Scientist: Which surface of the target, a general stress protein from Bacteroidota, does this antibody Fv cover? Here are the starting sequences.

Target: MNWLPIESLADLNKAVEDSNMEETKAVLIFKHSTRCAISSTAKFRLESFWENDENFPTYYLDLIKFRELSNKIANDFNVRHESPQALVIKGGKCIYHSSHLSISVKNIFALVKN

Binder: VH: EVQLVESGGGLVQPKGSLKLSCAASGFTFKYYMMNWVRQAPGKGLEWVARILTKSDKYVTYYADSVKDRFTISRDDSQSMLYLQMNNLKTEDTAMYYCVRANPEYWGQGTSVTVSS VL: DIQMTQSPASLSASVGETVTITCRASGNIDGNLAWFQQKQGKSPQLLVYNADELADGVPSRFSGSGSGTQYSLKINSLQPEDFGSYYCQHLNPRSSTFGGGTKLEIK

In silico complex, binder last:
Amino acid sequence: MNWLPIESLADLNKAVEDSNMEETKAVLIFKHSTRCAISSTAKFRLESFWENDENFPTYYLDLIKFRELSNKIANDFNVRHESPQALVIKGGKCIYHSSHLSISVKNIFALVKN
Amino acid sequence: EVQLVESGGGLVQPKGSLKLSCAASGFTFKYYMMNWVRQAPGKGLEWVARILTKSDKYVTYYADSVKDRFTISRDDSQSMLYLQMNNLKTEDTAMYYCVRANPEYWGQGTSVTVSS
Amino acid sequence: DIQMTQSPASLSASVGETVTITCRASGNIDGNLAWFQQKQGKSPQLLVYNADELADGVPSRFSGSGSGTQYSLKINSLQPEDFGSYYCQHLNPRSSTFGGGTKLEIK
């Protein structure tokens, strides 16, 4: 995977803008807690099984370091914050989210198949 | 076509050193975490080492059996994975495989024999 | 570190039979387990990941199951091409641990 960092409002806005591009299948936003074993396991499952695609950008947020951005994501997409959390964004909207060990590459790619 | 081609194996004496290489082609190497896995003759599989991508700061992990003796590294510009093996022991005798993460792909292996 | 105990070490079966191979972890691994097939003289191939998710191109006669510390690979209606060695692997961010393997032989 090629993780693109979300460390500023500009980074978050870029992720949302990418989701609106015609060639973009979807955008992944992954909220990660660097101190949580479950979050490390979920990140590893994503990295282990992700099918790399330039039309499916993958964004990473350190939710310990950037709590305000994490809260903004929850508010802007109307998705209750969880740690860890994967959000799939298309057309500026969250079309899917999952958390903890429910985060599954198979389920995410099922959303963009065809 | 994805290819992983290991090289640098051979016969070496105990306490000797050897450097294995893996040449990758047919995919964007820099986006994949890479592993070394070994198999002693007639034995099972043993994971040896892992190196993460640049976006994960190239963090490395090692099996306890090789920690402080082996060093995994990568050159993303040349699409190369390496394993520097120092202070070799007879129990390090194995076929060494270069392994890409998903979609999973294994190389053909390179043979290392550590014998007096 | 988590130890993986795989059983049986060897198994003889006939074409058309159903076989089950098991792996036990020394502690909870939360479904972080993969199954591999290795044919004689070949590199291993992934069959199942995340305990029960079938890899692309793997026949549906293969299935994985389990949770916590106990996991199984089941092969329904065994085919001639299914003979070889099978390994479970604990997938851990900081390490990986393979089971000892199961050699599946034609009866």

Colleague: It covers a helix displaying Phe44 and Phe49 among the charged Lys43, Arg45 and Glu47, plus nearby loops and the N-terminus. All structures and binding effects here are predicted, not measured. Binder residues carry HC or LC for heavy or light chain, and unprefixed residues are the target's. Numbering is sequential along each chain.

Scientist: HC Tyr31 makes a backbone hydrogen bond with Met1 and touches Asn2 and Asn52, while LC Pro93 rests against Phe44. Does the HC Y31K/LC P93L variant gain or lose affinity?

Colleague: It's predicted to lose a great deal. No reliable bound arrangement emerges. Either ring may supply important packing, but the two mutations can't be separated.

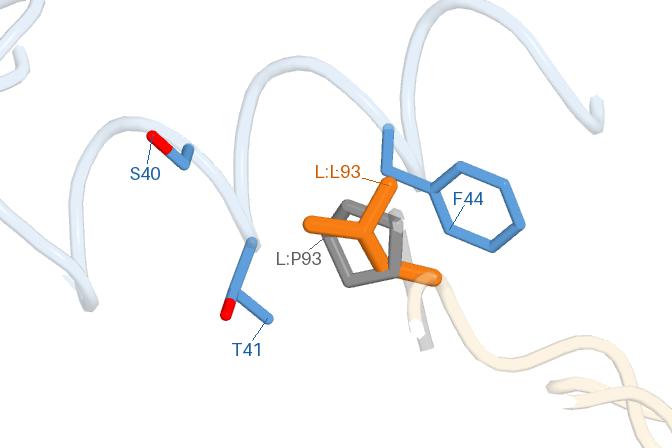
LC P93L beside Ser40, Thr41 and Phe44, with the old side chain gray, the new orange and target residues blue. Dashes in these pictures mark polar contacts in a single prediction; only those that persist from model to model count as bonds in the text.

Scientist: HC Asn102 bonds backbone to backbone with Ser48 and touches Phe49, and LC Asn92 grazes Phe44. Is HC N102R/LC N92L worse at binding than our starting baseline?

Colleague: No, they're computed to be comparable, so the baseline stays. Those contacts all persist, probably because a backbone bond can tolerate different side chains and LC position 92 is peripheral.

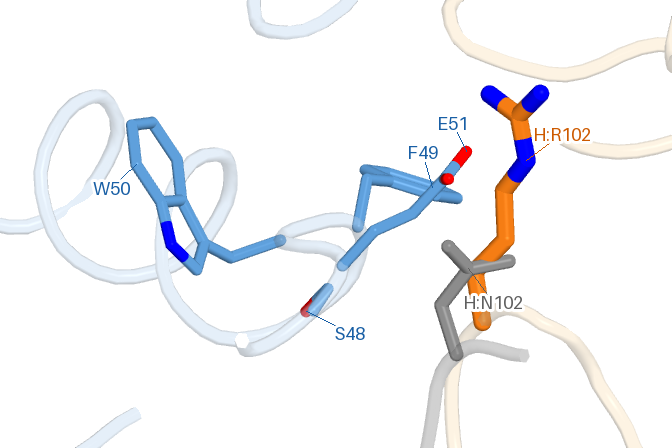
HC N102R with Ser48, Phe49 and Glu51.

Scientist: LC Asn32 hydrogen-bonds to Arg45. Is LC N32S worth pursuing?

Colleague: Yes, it's predicted to bind better and becomes the baseline. Serine keeps that bond. Its shorter side chain may fit more comfortably, though the contacts alone don't explain the gain.

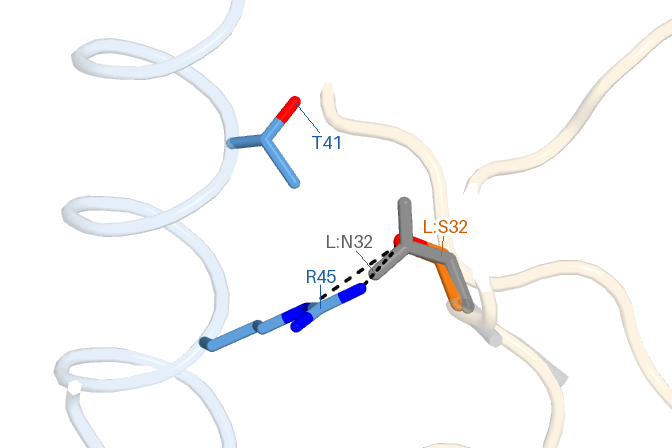
LC N32S with Thr41 and Arg45.

Scientist: LC Asn50 lies against Arg45. Is LC N50T an upgrade or a downgrade?

Colleague: A sideways move in the predictions, and it isn't kept. Threonine touches both Arg45 and Phe49, while LC Glu53 trades a hydrogen bond with Ser104 for a salt bridge with Lys106. Those changes may cancel.

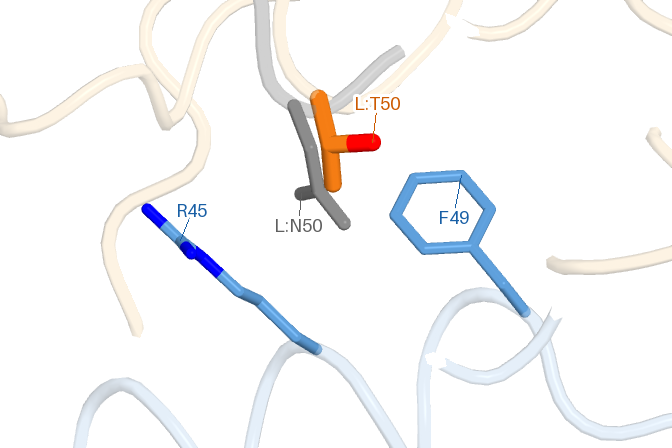
LC N50T with Arg45 and Phe49.

Scientist: HC Arg50 leans on Phe44. I'm worried HC R50G might wreck binding. Should I be?

Colleague: Yes, binding is predicted to worsen sharply, with no dependable pose. Arginine can lay a broad surface against an aromatic ring, and glycine probably leaves a hollow.

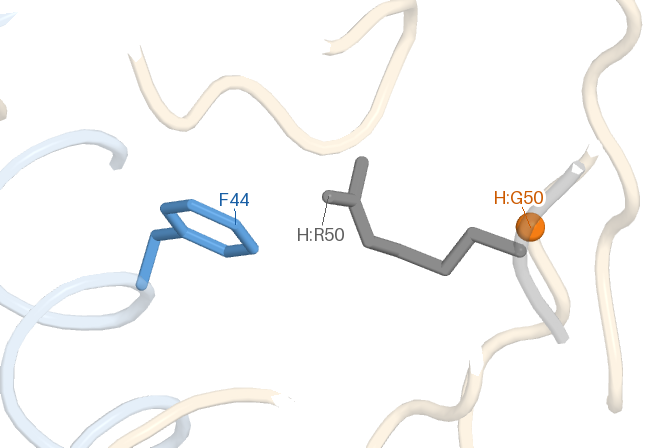
HC R50G overlaid on the baseline pose, beside Phe44.

Scientist: HC Asp56 forms a salt bridge with Lys43 but sits near the similarly charged Glu47. True or false: with HC D56H, the binder no longer matches the baseline.

Colleague: True, it's expected to bind less well. Histidine hydrogen-bonds to both residues, but the salt bridge goes, HC Arg50 loses Phe44, and HC Ser55 loses its packing with Trp3. The attraction to Lys43 seems to outweigh the repulsion from Glu47.

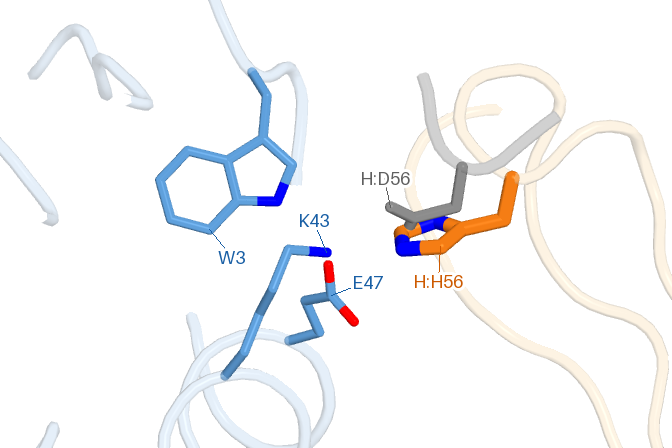
HC D56H with Trp3, Lys43 and Glu47.

Scientist: LC Tyr49, in the framework, sits against the target's Phe49. Tell me whether LC Y49D gains or loses affinity.

Colleague: Predicted affinity drops steeply. Aspartate still reaches Phe49, but a small charged group is probably a poor substitute for an aromatic partner, and costly to strip of water.

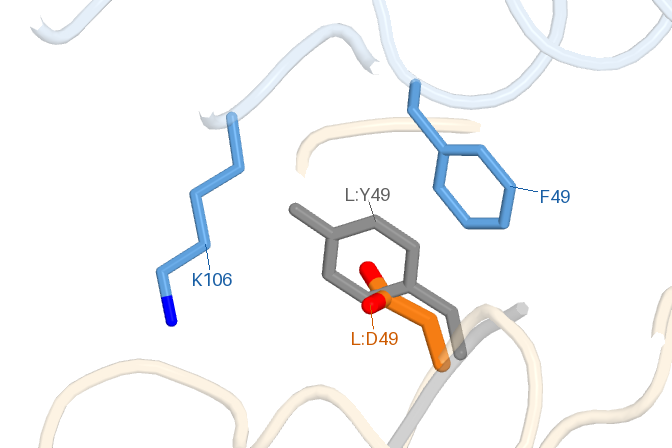
LC Y49D with the target's Phe49 and Lys106.

Scientist: HC Tyr105 has no consistent target contact, LC Asn50 touches Arg45, and LC Leu91 touches Phe49. Is HC Y105D/LC N50D/LC L91P worse than the baseline?

Colleague: Yes, far worse as modelled. LC Asp50 shifts to Phe49, LC Pro91 meets Phe44, and LC Ser32 loses its bond to Arg45. LC Glu53 again swaps Ser104 for Lys106. Loosening the hold on Arg45 may matter, but no single mutation can be blamed.

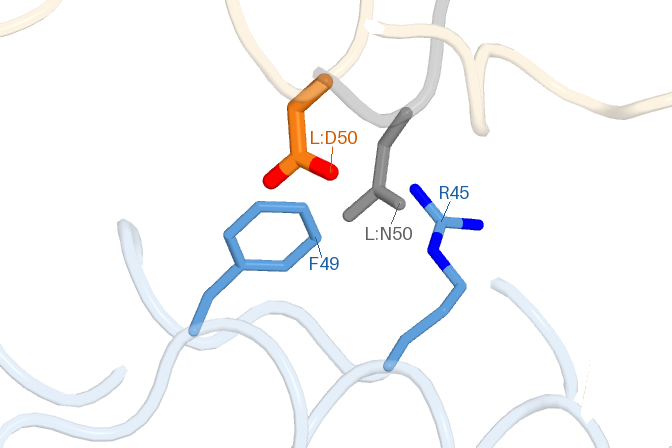
LC N50D with Arg45 and Phe49.

Scientist: HC D56Q/LC N92S/LC P93L replaces Lys43's salt-bridge partner and two neighbors of Phe44. Is that variant worth pursuing?

Colleague: No, it's predicted to bind worse. HC Gln56 hydrogen-bonds to Glu47, and both LC positions keep their contact with Phe44. Losing the salt bridge is a plausible cause, though it isn't isolated here.

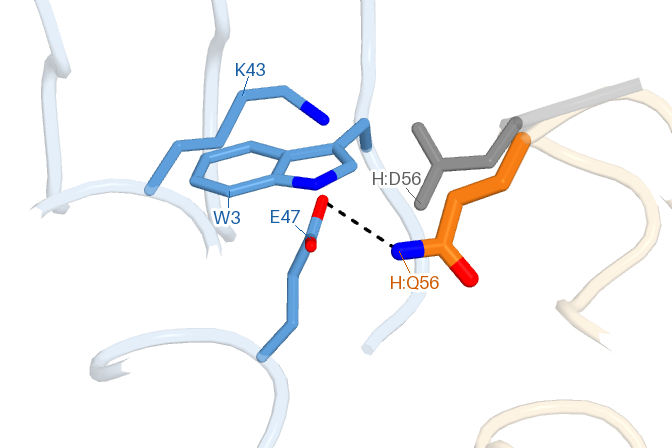
HC D56Q with Trp3, Lys43 and Glu47.

Scientist: HC Tyr32 hydrogen-bonds to Asn52, HC Arg50 contacts Phe44, and HC Thr53 just brushes Met1. Is HC Y32T/HC R50Y/HC T53Y an upgrade or a downgrade?

Colleague: A large predicted downgrade, without a trustworthy pose to inspect. Disturbing two established contacts while adding bulk nearby may be too much.

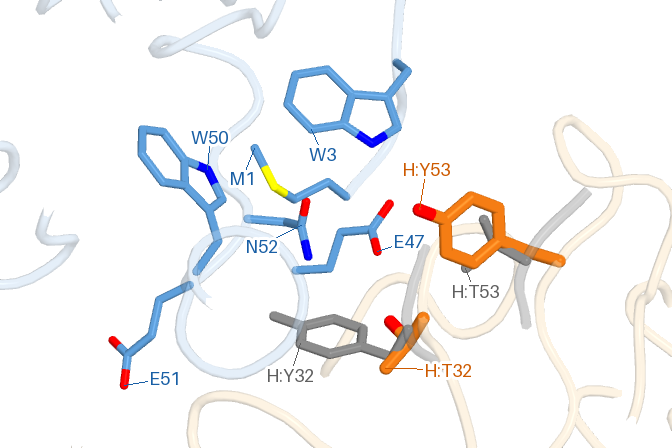
HC T53Y and HC Y32T overlaid on the baseline pose, near Met1, Glu47 and Asn52.

Scientist: HC Tyr31 contacts Met1 and Asn2, LC Asn50 touches Arg45, and LC Leu54's backbone bonds to Lys106. Should I worry about HC Y31F/LC N50E/LC L54T?

Colleague: Yes, computed binding is much weaker. HC Phe31 keeps those contacts, but LC Glu50 moves from Arg45 to Phe49 and LC Thr54 lets go of Lys106. The LC changes look likelier culprits, even though LC Glu53 gains its salt bridge to Lys106.

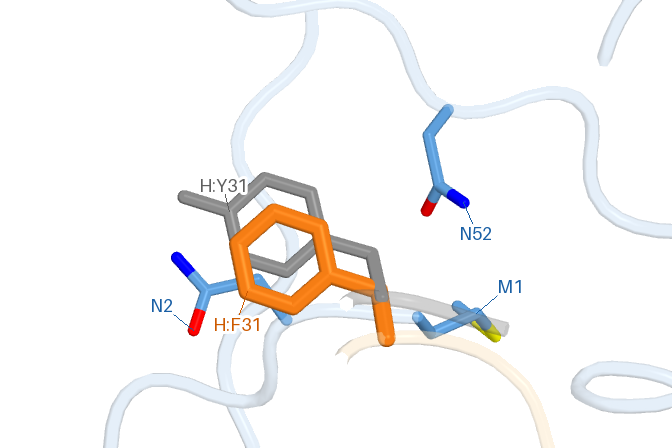
HC Y31F with Met1, Asn2 and Asn52.

Scientist: HC Ala101 skims Glu47 and Ser48, while LC Ser32 and LC Asn50 engage Arg45. True or false: HC A101V/LC S32T/LC N50T binds less well than the baseline.

Colleague: True, far less well by prediction, and no convincing complex forms. LC N50T alone is neutral, so I suspect crowding from the other two branched side chains, or from the combination.

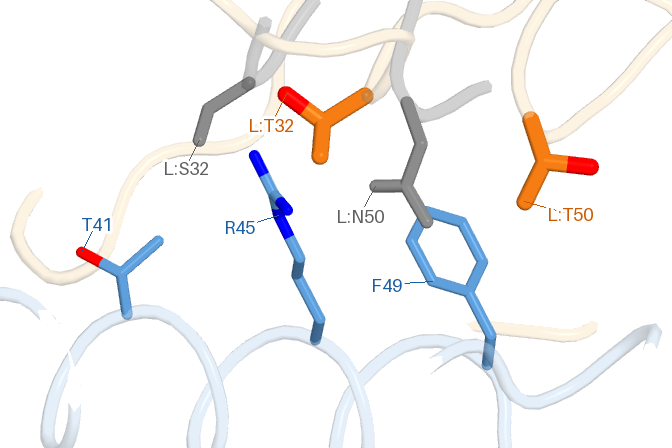
LC S32T and LC N50T with Thr41 and Arg45.

Scientist: HC Asp56 still pairs with Lys43, close to Glu47. Does HC D56W gain or lose affinity?

Colleague: It loses heavily in the predictions. Tryptophan spreads across Lys43, Phe44 and Glu47 and hydrogen-bonds to the last. Extra contact apparently can't replace the charge pair, which fits the histidine and glutamine variants too.

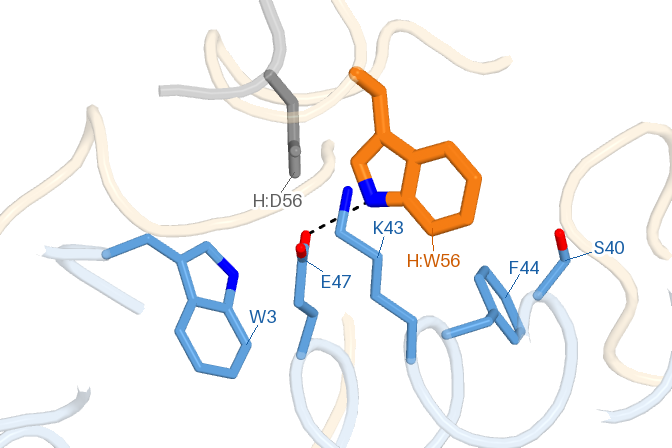
HC D56W with Lys43, Phe44 and Glu47.

Scientist: HC Thr53 hardly reaches Met1, and LC Asn92 only grazes Phe44. Is HC T53M/LC N92S worse than the baseline?

Colleague: No, it's predicted to be better, and both mutations carry forward. HC Met53 lies against Glu47, while LC Ser92 stays marginal. HC Met33 loses Ser48, and LC Glu53 loses Ser104. Methionine's flexible reach may explain the gain, but neither mutation appears alone.

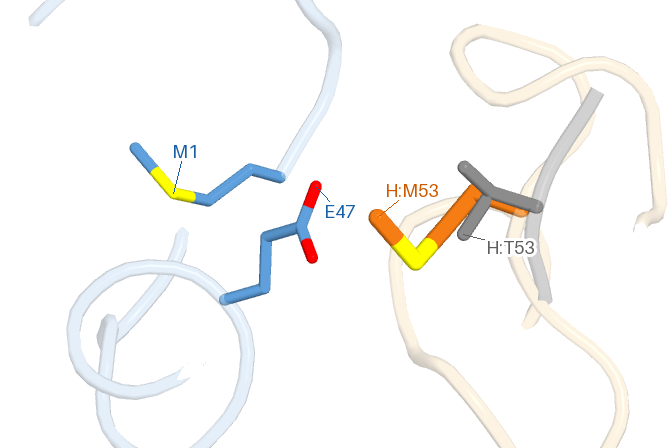
HC T53M with Met1 and Glu47.

Scientist: HC Tyr31 now touches Met1, Asn2 and Asn52, LC Asn50 brushes Arg45 and Phe49, and LC Pro93 meets Ser40 and Phe44. Is HC Y31E/LC N50S/LC P93G worth pursuing?

Colleague: No, expected binding is far worse, and the pose is uncertain. As in the first variant, both rings are replaced together, suggesting that at least one matters.

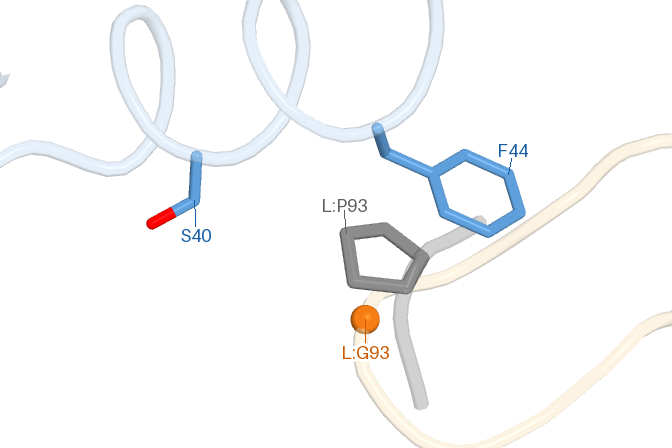
LC P93G overlaid on the baseline pose, near Ser40 and Phe44.

Scientist: HC Asn102 bonds to Ser48 and touches Phe49, HC Pro103 grazes Phe49, and HC Glu104 has no stable target partner. Is HC N102G/HC P103G/HC E104R an upgrade or a downgrade?

Colleague: A predicted upgrade, and all three are kept. HC Gly102 retains the backbone bond, HC Gly103 makes no lasting contact, and HC Arg104 only brushes Glu51. The gains lie elsewhere: HC Arg100 forms a salt bridge with Glu51, HC Ala101 meets Ser48, and LC Leu46 meets Phe49. LC Asp56 no longer sits near Glu51's like charge, though HC Tyr32 loses one bond to Asn52. A more flexible, more positive loop may let its neighbors settle in.

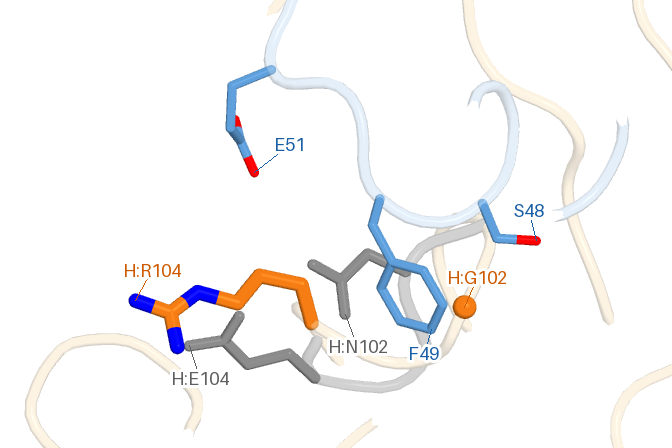
HC N102G and HC E104R with Ser48, Phe49 and Glu51.

Scientist: Which design comes out best overall?

Colleague: That one, with predicted binding far better than the start. It carries HC T53M/N102G/P103G/E104R and LC N32S/N92S.

Final binder: VH: EVQLVESGGGLVQPKGSLKLSCAASGFTFKYYMMNWVRQAPGKGLEWVARILMKSDKYVTYYADSVKDRFTISRDDSQSMLYLQMNNLKTEDTAMYYCVRAGGRYWGQGTSVTVSS VL: DIQMTQSPASLSASVGETVTITCRASGNIDGSLAWFQQKQGKSPQLLVYNADELADGVPSRFSGSGSGTQYSLKINSLQPEDFGSYYCQHLSPRSSTFGGGTKLEIK

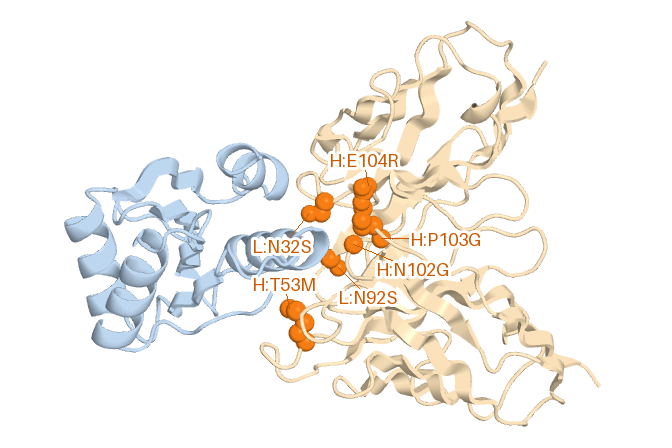
The whole final complex, target pale blue and binder pale orange, with side chains that differ from the start as orange spheres.

Scientist: So what does this target want from a binder?

Colleague: The predictions favor broad side chains against its phenylalanines, HC Arg50 on Phe44 and LC Tyr49 on Phe49. They also favor acidic HC Asp56 opposite Lys43 and small, polar LC Ser32 at Arg45. Single mutations support each of these.

Less directly, combined mutations point to keeping the rings of HC Tyr31 and LC Pro93, placing flexible HC Met53 by Glu47, and using a glycine-rich, positive HC loop near Ser48 and Glu51.

They argue against shrinking the phenylalanines' partners or trading the Lys43 salt bridge for hydrogen bonds or bulk. More tentatively, they disfavor acids at LC position 50, which fail to pair with Arg45 despite the opposite charge.